Substitutions in a minibinder against a Marinospirillum phasin

The surface covered by this 91-residue minibinder was formed by two helical stretches of its target, a phasin family protein from Marinospirillum sp. One stretch lay near the N terminus and the other toward the C terminus, and both mixed hydrophobic side chains with polar ones.

Target sequence: MNPTEPLMDAWKKTASQSLEPTRKINLFLVDQIAEMTDQQLKTMESYGLLALAQLKKVAEVRDQESAHTFTLSQADFYSNLTKKALMDAREVSQRNQEIANEVTKLLQDAKTEWTAKK

Starting binder sequence: MSKEEKEFYEYLVELLEEVLKGLKNGDFKAADKKFEEFAKALLKAIGLNEEEVKKNAKANKIFFKSLVASNEKAAEKLIKAIKEFFEDPAS

The two are predicted to dock like this:
């Protein structure tokens, strides 16, 4: 069954108050996606800067002493990259939870407001 | 509540039940598609045009995918909260 088209027309006639939270939630989510996109770009830039810094160290390898120094820096690079990846993942998880909580709150507020107007 | 309004809510609830089924079965592509269908239906109902519906539903789907990847149980809890809202939006 494809009920969306005829139901949309009938719906516009009868009530929109139960769908008001849809507008608020959609605007909130679009704003959050814009912020997430900005953060993703900054995160990609930071990974790029780490990679460029490590590449510059490769260019400094000319003898056994500088090769040893680079080997130690390579271990540090992977350790720092791992720590950064874990911190970035934790930040995304926490932000997603905060967004989900706010959506739930917007739904609860809408139900309370609707009941009060009754 | 009109018959058409009740049928629309039942349709929305069915879409959300399919999202939950996809999450339970680990079929995340199916869950994502059903969540996007749900978002499109709601955005059309509040009067967004076709271009706006497509753009905004995609944004809603991006959030849902990110939530599932980072915390599947939180995603399930959110879908259940939305479903309960449309099962009894007003007394």

At the start, the binder's first two helices lay against the N-terminal stretch, from target Thr4 to Asn26. Helix 3 reached from target Asn26 and Leu29 across to Asn96 and Ala100, and helix 4 followed target Val103, Leu107 and Trp114. All structures and outcomes here were computed rather than measured, with the effect of each substitution inferred from a prediction of the interface. Each trial was built on and compared with the reference, the best design up to that point.

Trial 1, Leu48His, gave a predicted loss. The leucine sat in a binder loop with no consistent target contact, and the histidine only grazed target Asn26, so the contacts did not explain the result.

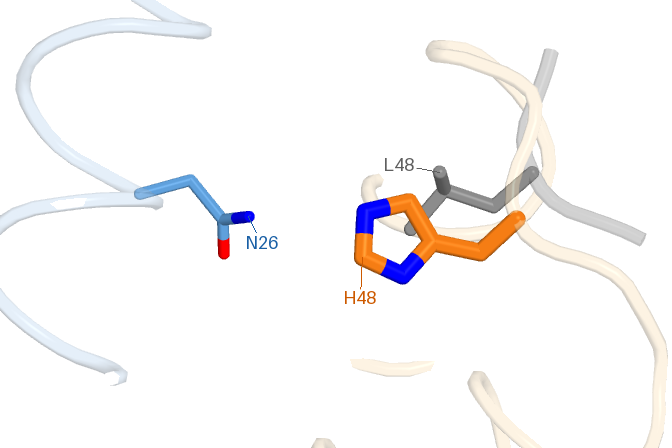
Leu48His beside target Asn26, with the old side chain in gray, the new one in orange and the target in blue. In every panel, a dashed line is a polar contact in that particular model; the text goes by what most predictions agree on, which may be fewer bonds.

In trial 2, Glu5Ile + Leu78Asp was predicted to bind far more weakly. Binder Glu5, in helix 1, had only brushed the target around Trp11, while Leu78, in helix 4, had rested on target Val103. The variant could not be placed reliably. A carboxylate against a valine is a plausible cause, since burying a charge is costly, but the two substitutions were not separated.

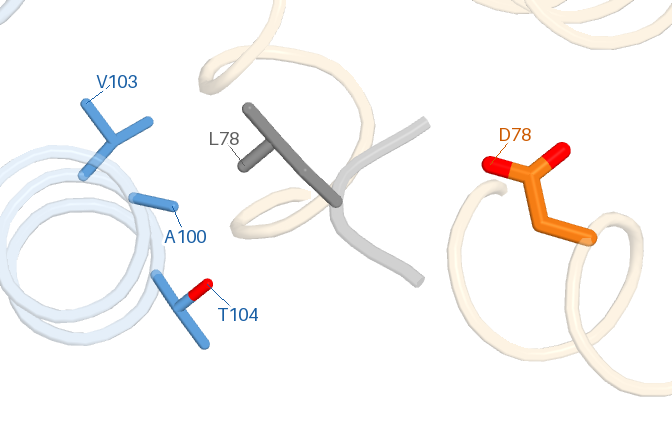
Leu78Asp laid onto the reference pose, with target Ala100, Val103 and Thr104.

Trial 3 combined Ile46Thr + Ser91Phe, for a predicted loss. In binder helix 2, Ile46 had lain against target Leu19, Thr22 and Arg23. The shorter threonine made a backbone hydrogen bond to Arg23 but no longer reached Leu19, which may have mattered. At the binder's tail, Phe91 scarcely met the target, and Pro89 left target Trp114 as Ala90 formed backbone hydrogen bonds to that residue and target Lys118.

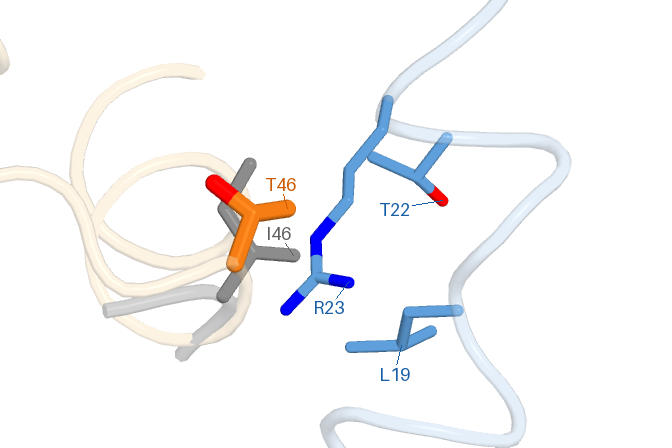
Ile46Thr with target Leu19, Thr22 and Arg23.

Ala41Arg + Leu43Gln, in trial 4, brought a large predicted loss. Both sites were in binder helix 2, where Ala41 had just reached target Met8 and Leu43 had packed against target Asn26. No dependable model of the new complex emerged. A bulky charge near the methionine, or the loss of leucine's hydrophobic surface, could have unsettled this helix.

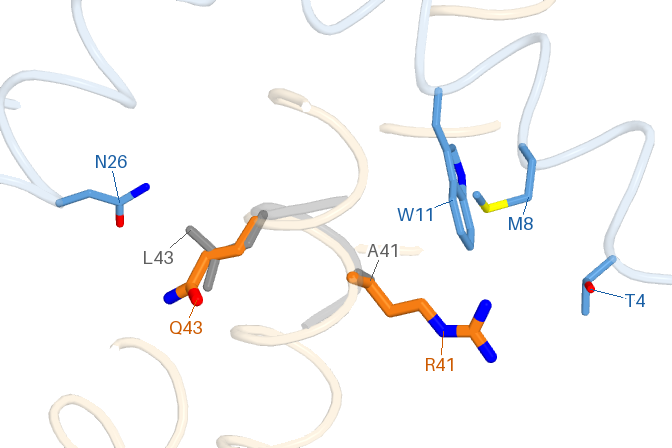
Ala41Arg + Leu43Gln with target Thr4, Met8, Trp11 and Asn26.

Trial 5 put Glu4Gln + Glu5Arg into helix 1, and the variant was predicted to bind more weakly. Binder Gln4 kept the contact with target Ala10, and Arg5 lay against target Trp11, which the glutamate had hardly touched. Nothing there accounted for the loss, although binder Pro89 again parted from target Trp114.

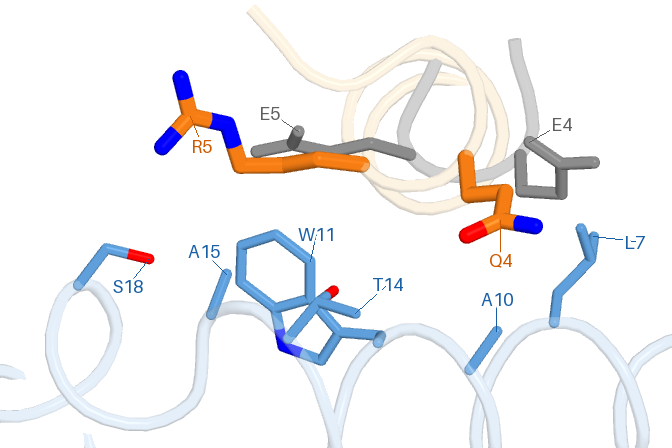
Glu4Gln + Glu5Arg with target Leu7, Ala10, Trp11, Thr14, Ala15 and Ser18.

With Asn56Val + Leu67Val, trial 6 produced a large predicted loss. In binder helix 3, Asn56 had hydrogen-bonded to target Asn26, and Leu67 had covered target Asn96 and Ala100. The variant's position on the target was uncertain. A valine side chain cannot hydrogen-bond and has less reach than leucine, so either substitution might have been responsible.

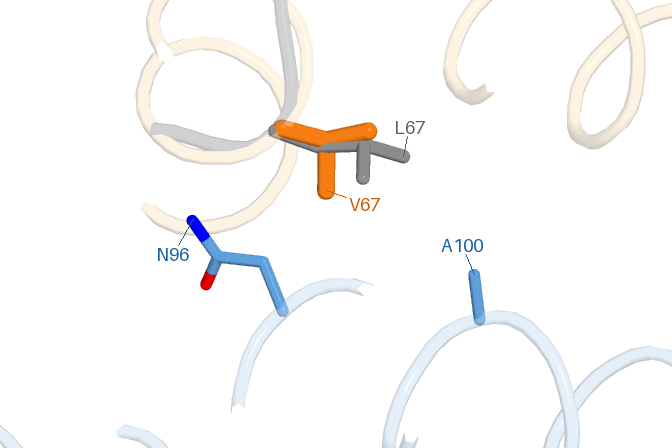
Leu67Val superimposed on the reference pose, with target Asn96 and Ala100.

Trial 7, Ile46Gln + Pro89Met, left predicted binding about the same. Binder Gln46 hydrogen-bonded to target Thr22 and stayed on Arg23, while binder Leu42 took over the contact with target Leu19. Binder Met89 lay on target Ser18 instead of Trp114, and binder Asp88 gained a salt bridge to target Lys111. These exchanges may have cancelled out, and the pair was not kept.

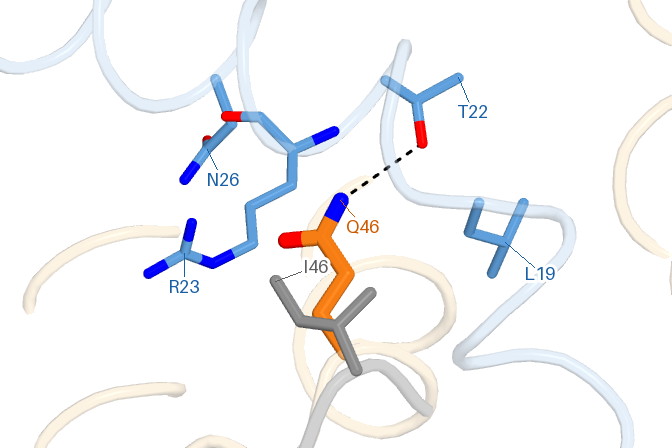
Ile46Gln with target Leu19, Thr22, Arg23 and Asn26.

In trial 8, Leu42Val + Ala45Lys was predicted to bind much more weakly. Within binder helix 2, Leu42 had only skimmed target Thr22, whereas Ala45 had nestled against target Met8 and Trp11. With no trustworthy placement for the variant, the cause stayed open, but a long, charged lysine seems a poor fit where a methyl group met two hydrophobic residues.

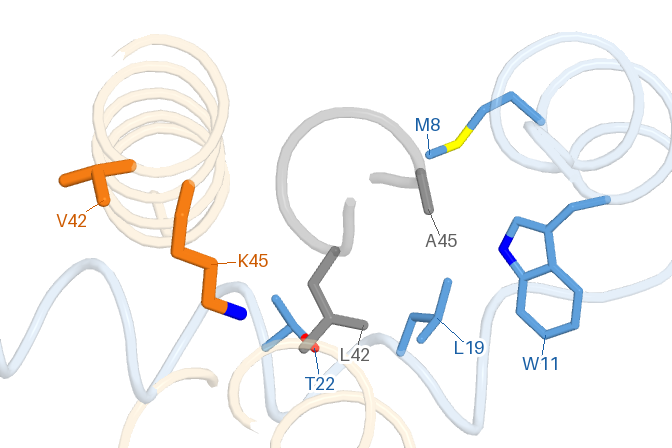
Leu42Val + Ala45Lys laid onto the reference pose, with target Met8, Trp11, Leu19 and Thr22.

Trial 9 put Ala74Gln + Ile82Tyr into helix 4 and gave a predicted gain. Binder Ala74 had hardly reached target Gln97, but the glutamine lay on target Ala100 and hydrogen-bonded to Asn101. Binder Tyr82 kept the isoleucine's contact with target Leu107 and extended to Val103. Both larger side chains appeared to fill unused space, although binder Asn71 lost its hydrogen bond to target Gln97. Neither could be credited alone, and the variant became the reference.

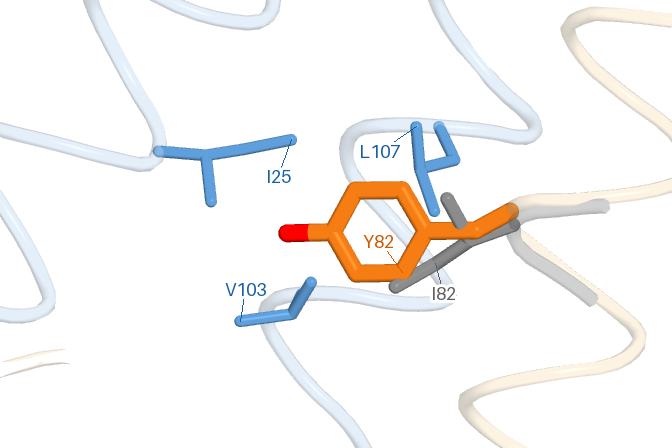
Ile82Tyr with target Ile25, Val103 and Leu107.

Ser2Arg, in trial 10, made no clear difference to predicted binding and was set aside. Near the binder's N terminus, the serine had grazed target Trp11, and the arginine settled on target Thr14. Elsewhere, binder Phe85 lost contact with target Trp114.

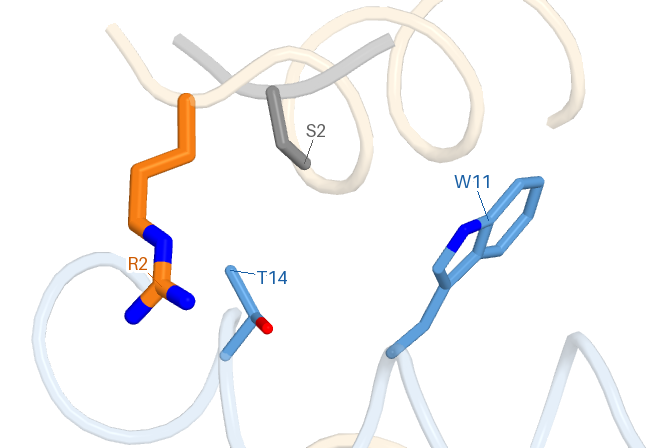
Ser2Arg with target Trp11 and Thr14.

In trial 11, Pro89Leu was predicted to bind more tightly. At the end of binder helix 4, proline had packed against target Trp114, while leucine spanned both Trp114 and Ser18. The methionine of trial 7 had packed only against Ser18, suggesting that the advantage lay in bridging the two target stretches. Binder Glu4 and Asn56 also gained contacts with target Trp11 and Val30, respectively, and binder Phe85 left target Trp114. Leu89 joined the reference.

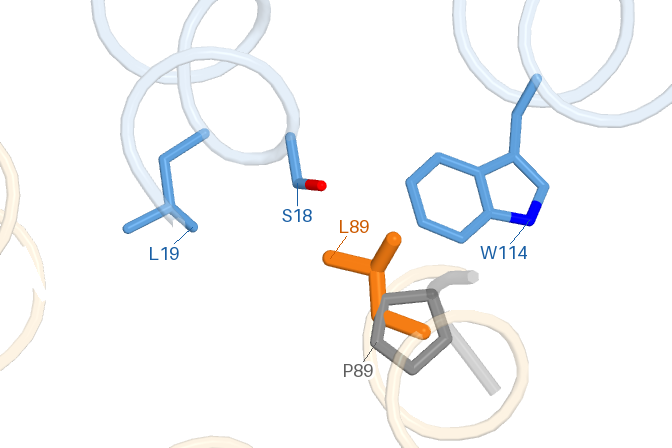
Pro89Leu with target Ser18, Leu19 and Trp114.

Trial 12, Ile46Glu + Asp88Ala, yielded a predicted gain. Binder Glu46 retained the isoleucine's packing against target Leu19 and Arg23, added Thr22, and hydrogen-bonded to Thr22 and the Arg23 backbone. Unlike threonine or glutamine here, it combined polar bonding with the Leu19 contact, which may have helped. Binder Ala88 gave up the aspartate's packing and salt bridge with target Lys111 and made a backbone hydrogen bond to target Trp114. Elsewhere, binder Asn71 and Lys77 engaged target Gln97 and Thr104, while some contacts with target Trp11, Ala15 and Val30 lapsed. Both substitutions entered the reference, their separate contributions unresolved.

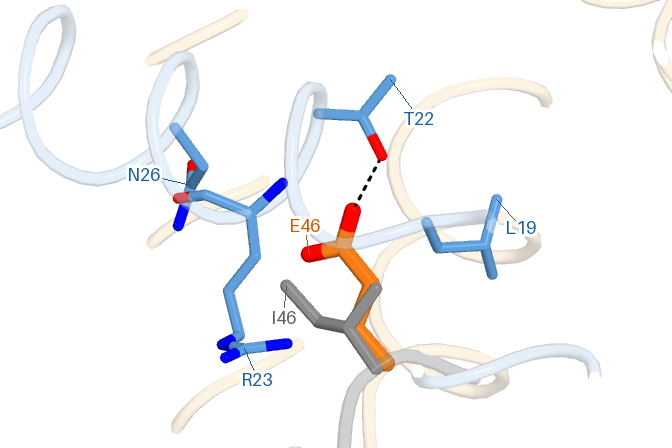
Ile46Glu with target Leu19, Thr22, Arg23 and Asn26.

After Ser2Asp + Leu43Met in trial 13, predicted binding was essentially unchanged, and the reference stood. Binder Asp2 leaned on target Trp11 more than the serine had, and Met43 met target Asn26 as the leucine did. Position 43 thus seemed to accept another hydrophobic side chain of similar size.

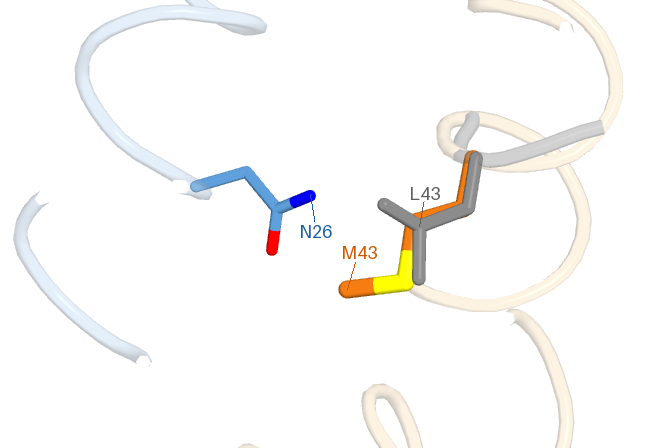
Leu43Met with target Asn26.

Trial 14, Leu78Ile, was predicted to bind about as tightly as the reference and was not adopted. The isoleucine kept target Val103 and added Ala100. Binder Asn56 gained contacts with target Asn26 and Val30, while binder Asn71 and Ala81 lost theirs with target Gln97 and Thr104. Alongside trial 2, this suggested that hydrophobicity mattered more than exact shape here.

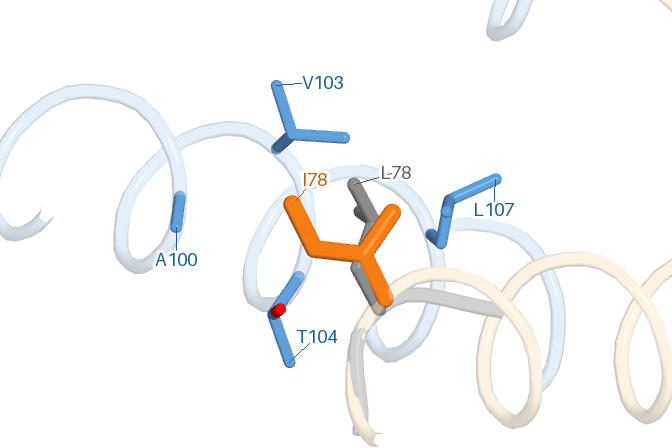
Leu78Ile with target Ala100, Val103, Thr104 and Leu107.

Glu4Tyr, in trial 15, brought neither a predicted gain nor a loss and was left out. Where the glutamate had only brushed target Trp11, the tyrosine made a backbone hydrogen bond to it and rested on target Leu7. Extra contact at this end of helix 1 apparently counted for little.

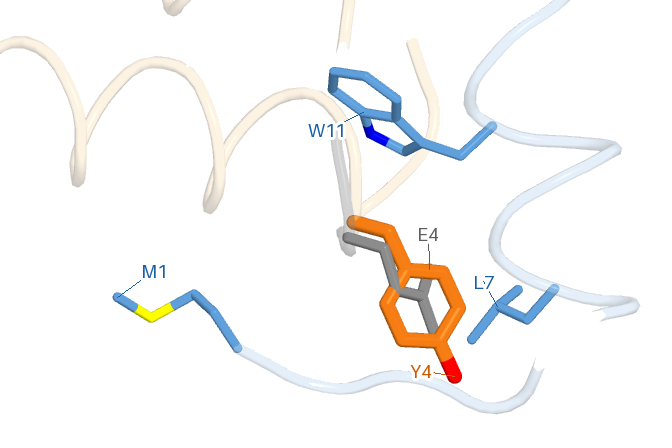
Glu4Tyr with target Met1, Leu7 and Trp11.

In trial 16, Lys77Gly left predicted binding about level, and the reference was retained. The lysine, in binder helix 4, had lain against target Thr104, whereas glycine made no lasting contact. That interaction therefore appeared dispensable.

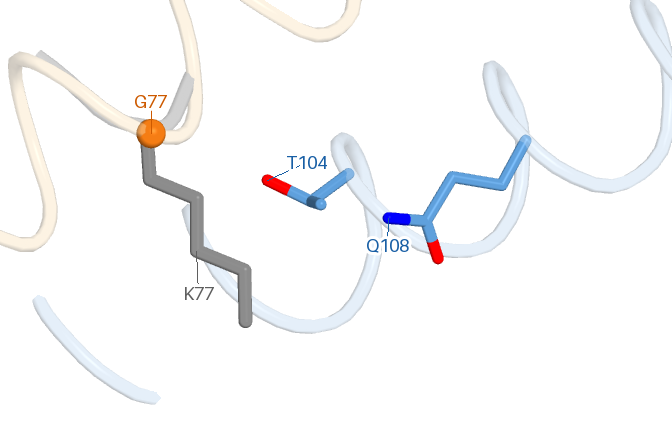
Lys77Gly with target Thr104 and Gln108.

The best design overall came from trial 12. It carried Ile46Glu + Ala74Gln + Ile82Tyr + Asp88Ala + Pro89Leu, had a confidently modelled interface, and was predicted to bind far more tightly than the starting design.

Final binder sequence: MSKEEKEFYEYLVELLEEVLKGLKNGDFKAADKKFEEFAKALLKAEGLNEEEVKKNAKANKIFFKSLVASNEKQAEKLIKAYKEFFEALAS

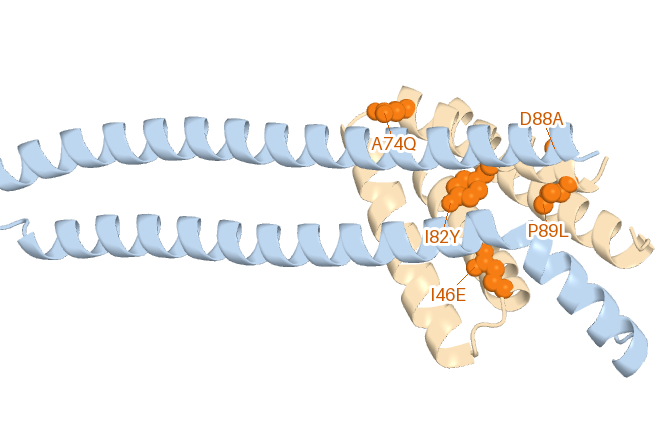
The final complex, with the target in pale blue, the binder in pale orange and the side chains that differ from the start as orange spheres.

Against this target, the predictions favored a binder whose helix 4 laid a long hydrophobic face along the C-terminal stretch. That meant leucine or isoleucine at binder position 78 on target Val103, Tyr82 and Phe85 around target Leu107, and Leu89 bridging target Ser18 and Trp114. They also favored polar side chains long enough both to pack and to hydrogen-bond: binder Gln74 at target Ala100 and Asn101, and binder Glu46 at target Leu19, Thr22 and Arg23. Those were supported only together with binder Tyr82 and Ala88, respectively. In helix 3, binder Phe63 and Leu67 supplied packing around target Ala100, while binder Asn60 hydrogen-bonded to target Asn26, and binder Ser66 and Ser70 to target Asn96.

The predictions disfavored variants that put charged or polar residues at binder positions 41, 43, 45 and 78, or valines at 56 and 67, although each of these warnings came from paired substitutions. Histidine at binder position 48 was unfavorable by itself, and adding contacts through binder positions 2 and 4 brought no predicted gain.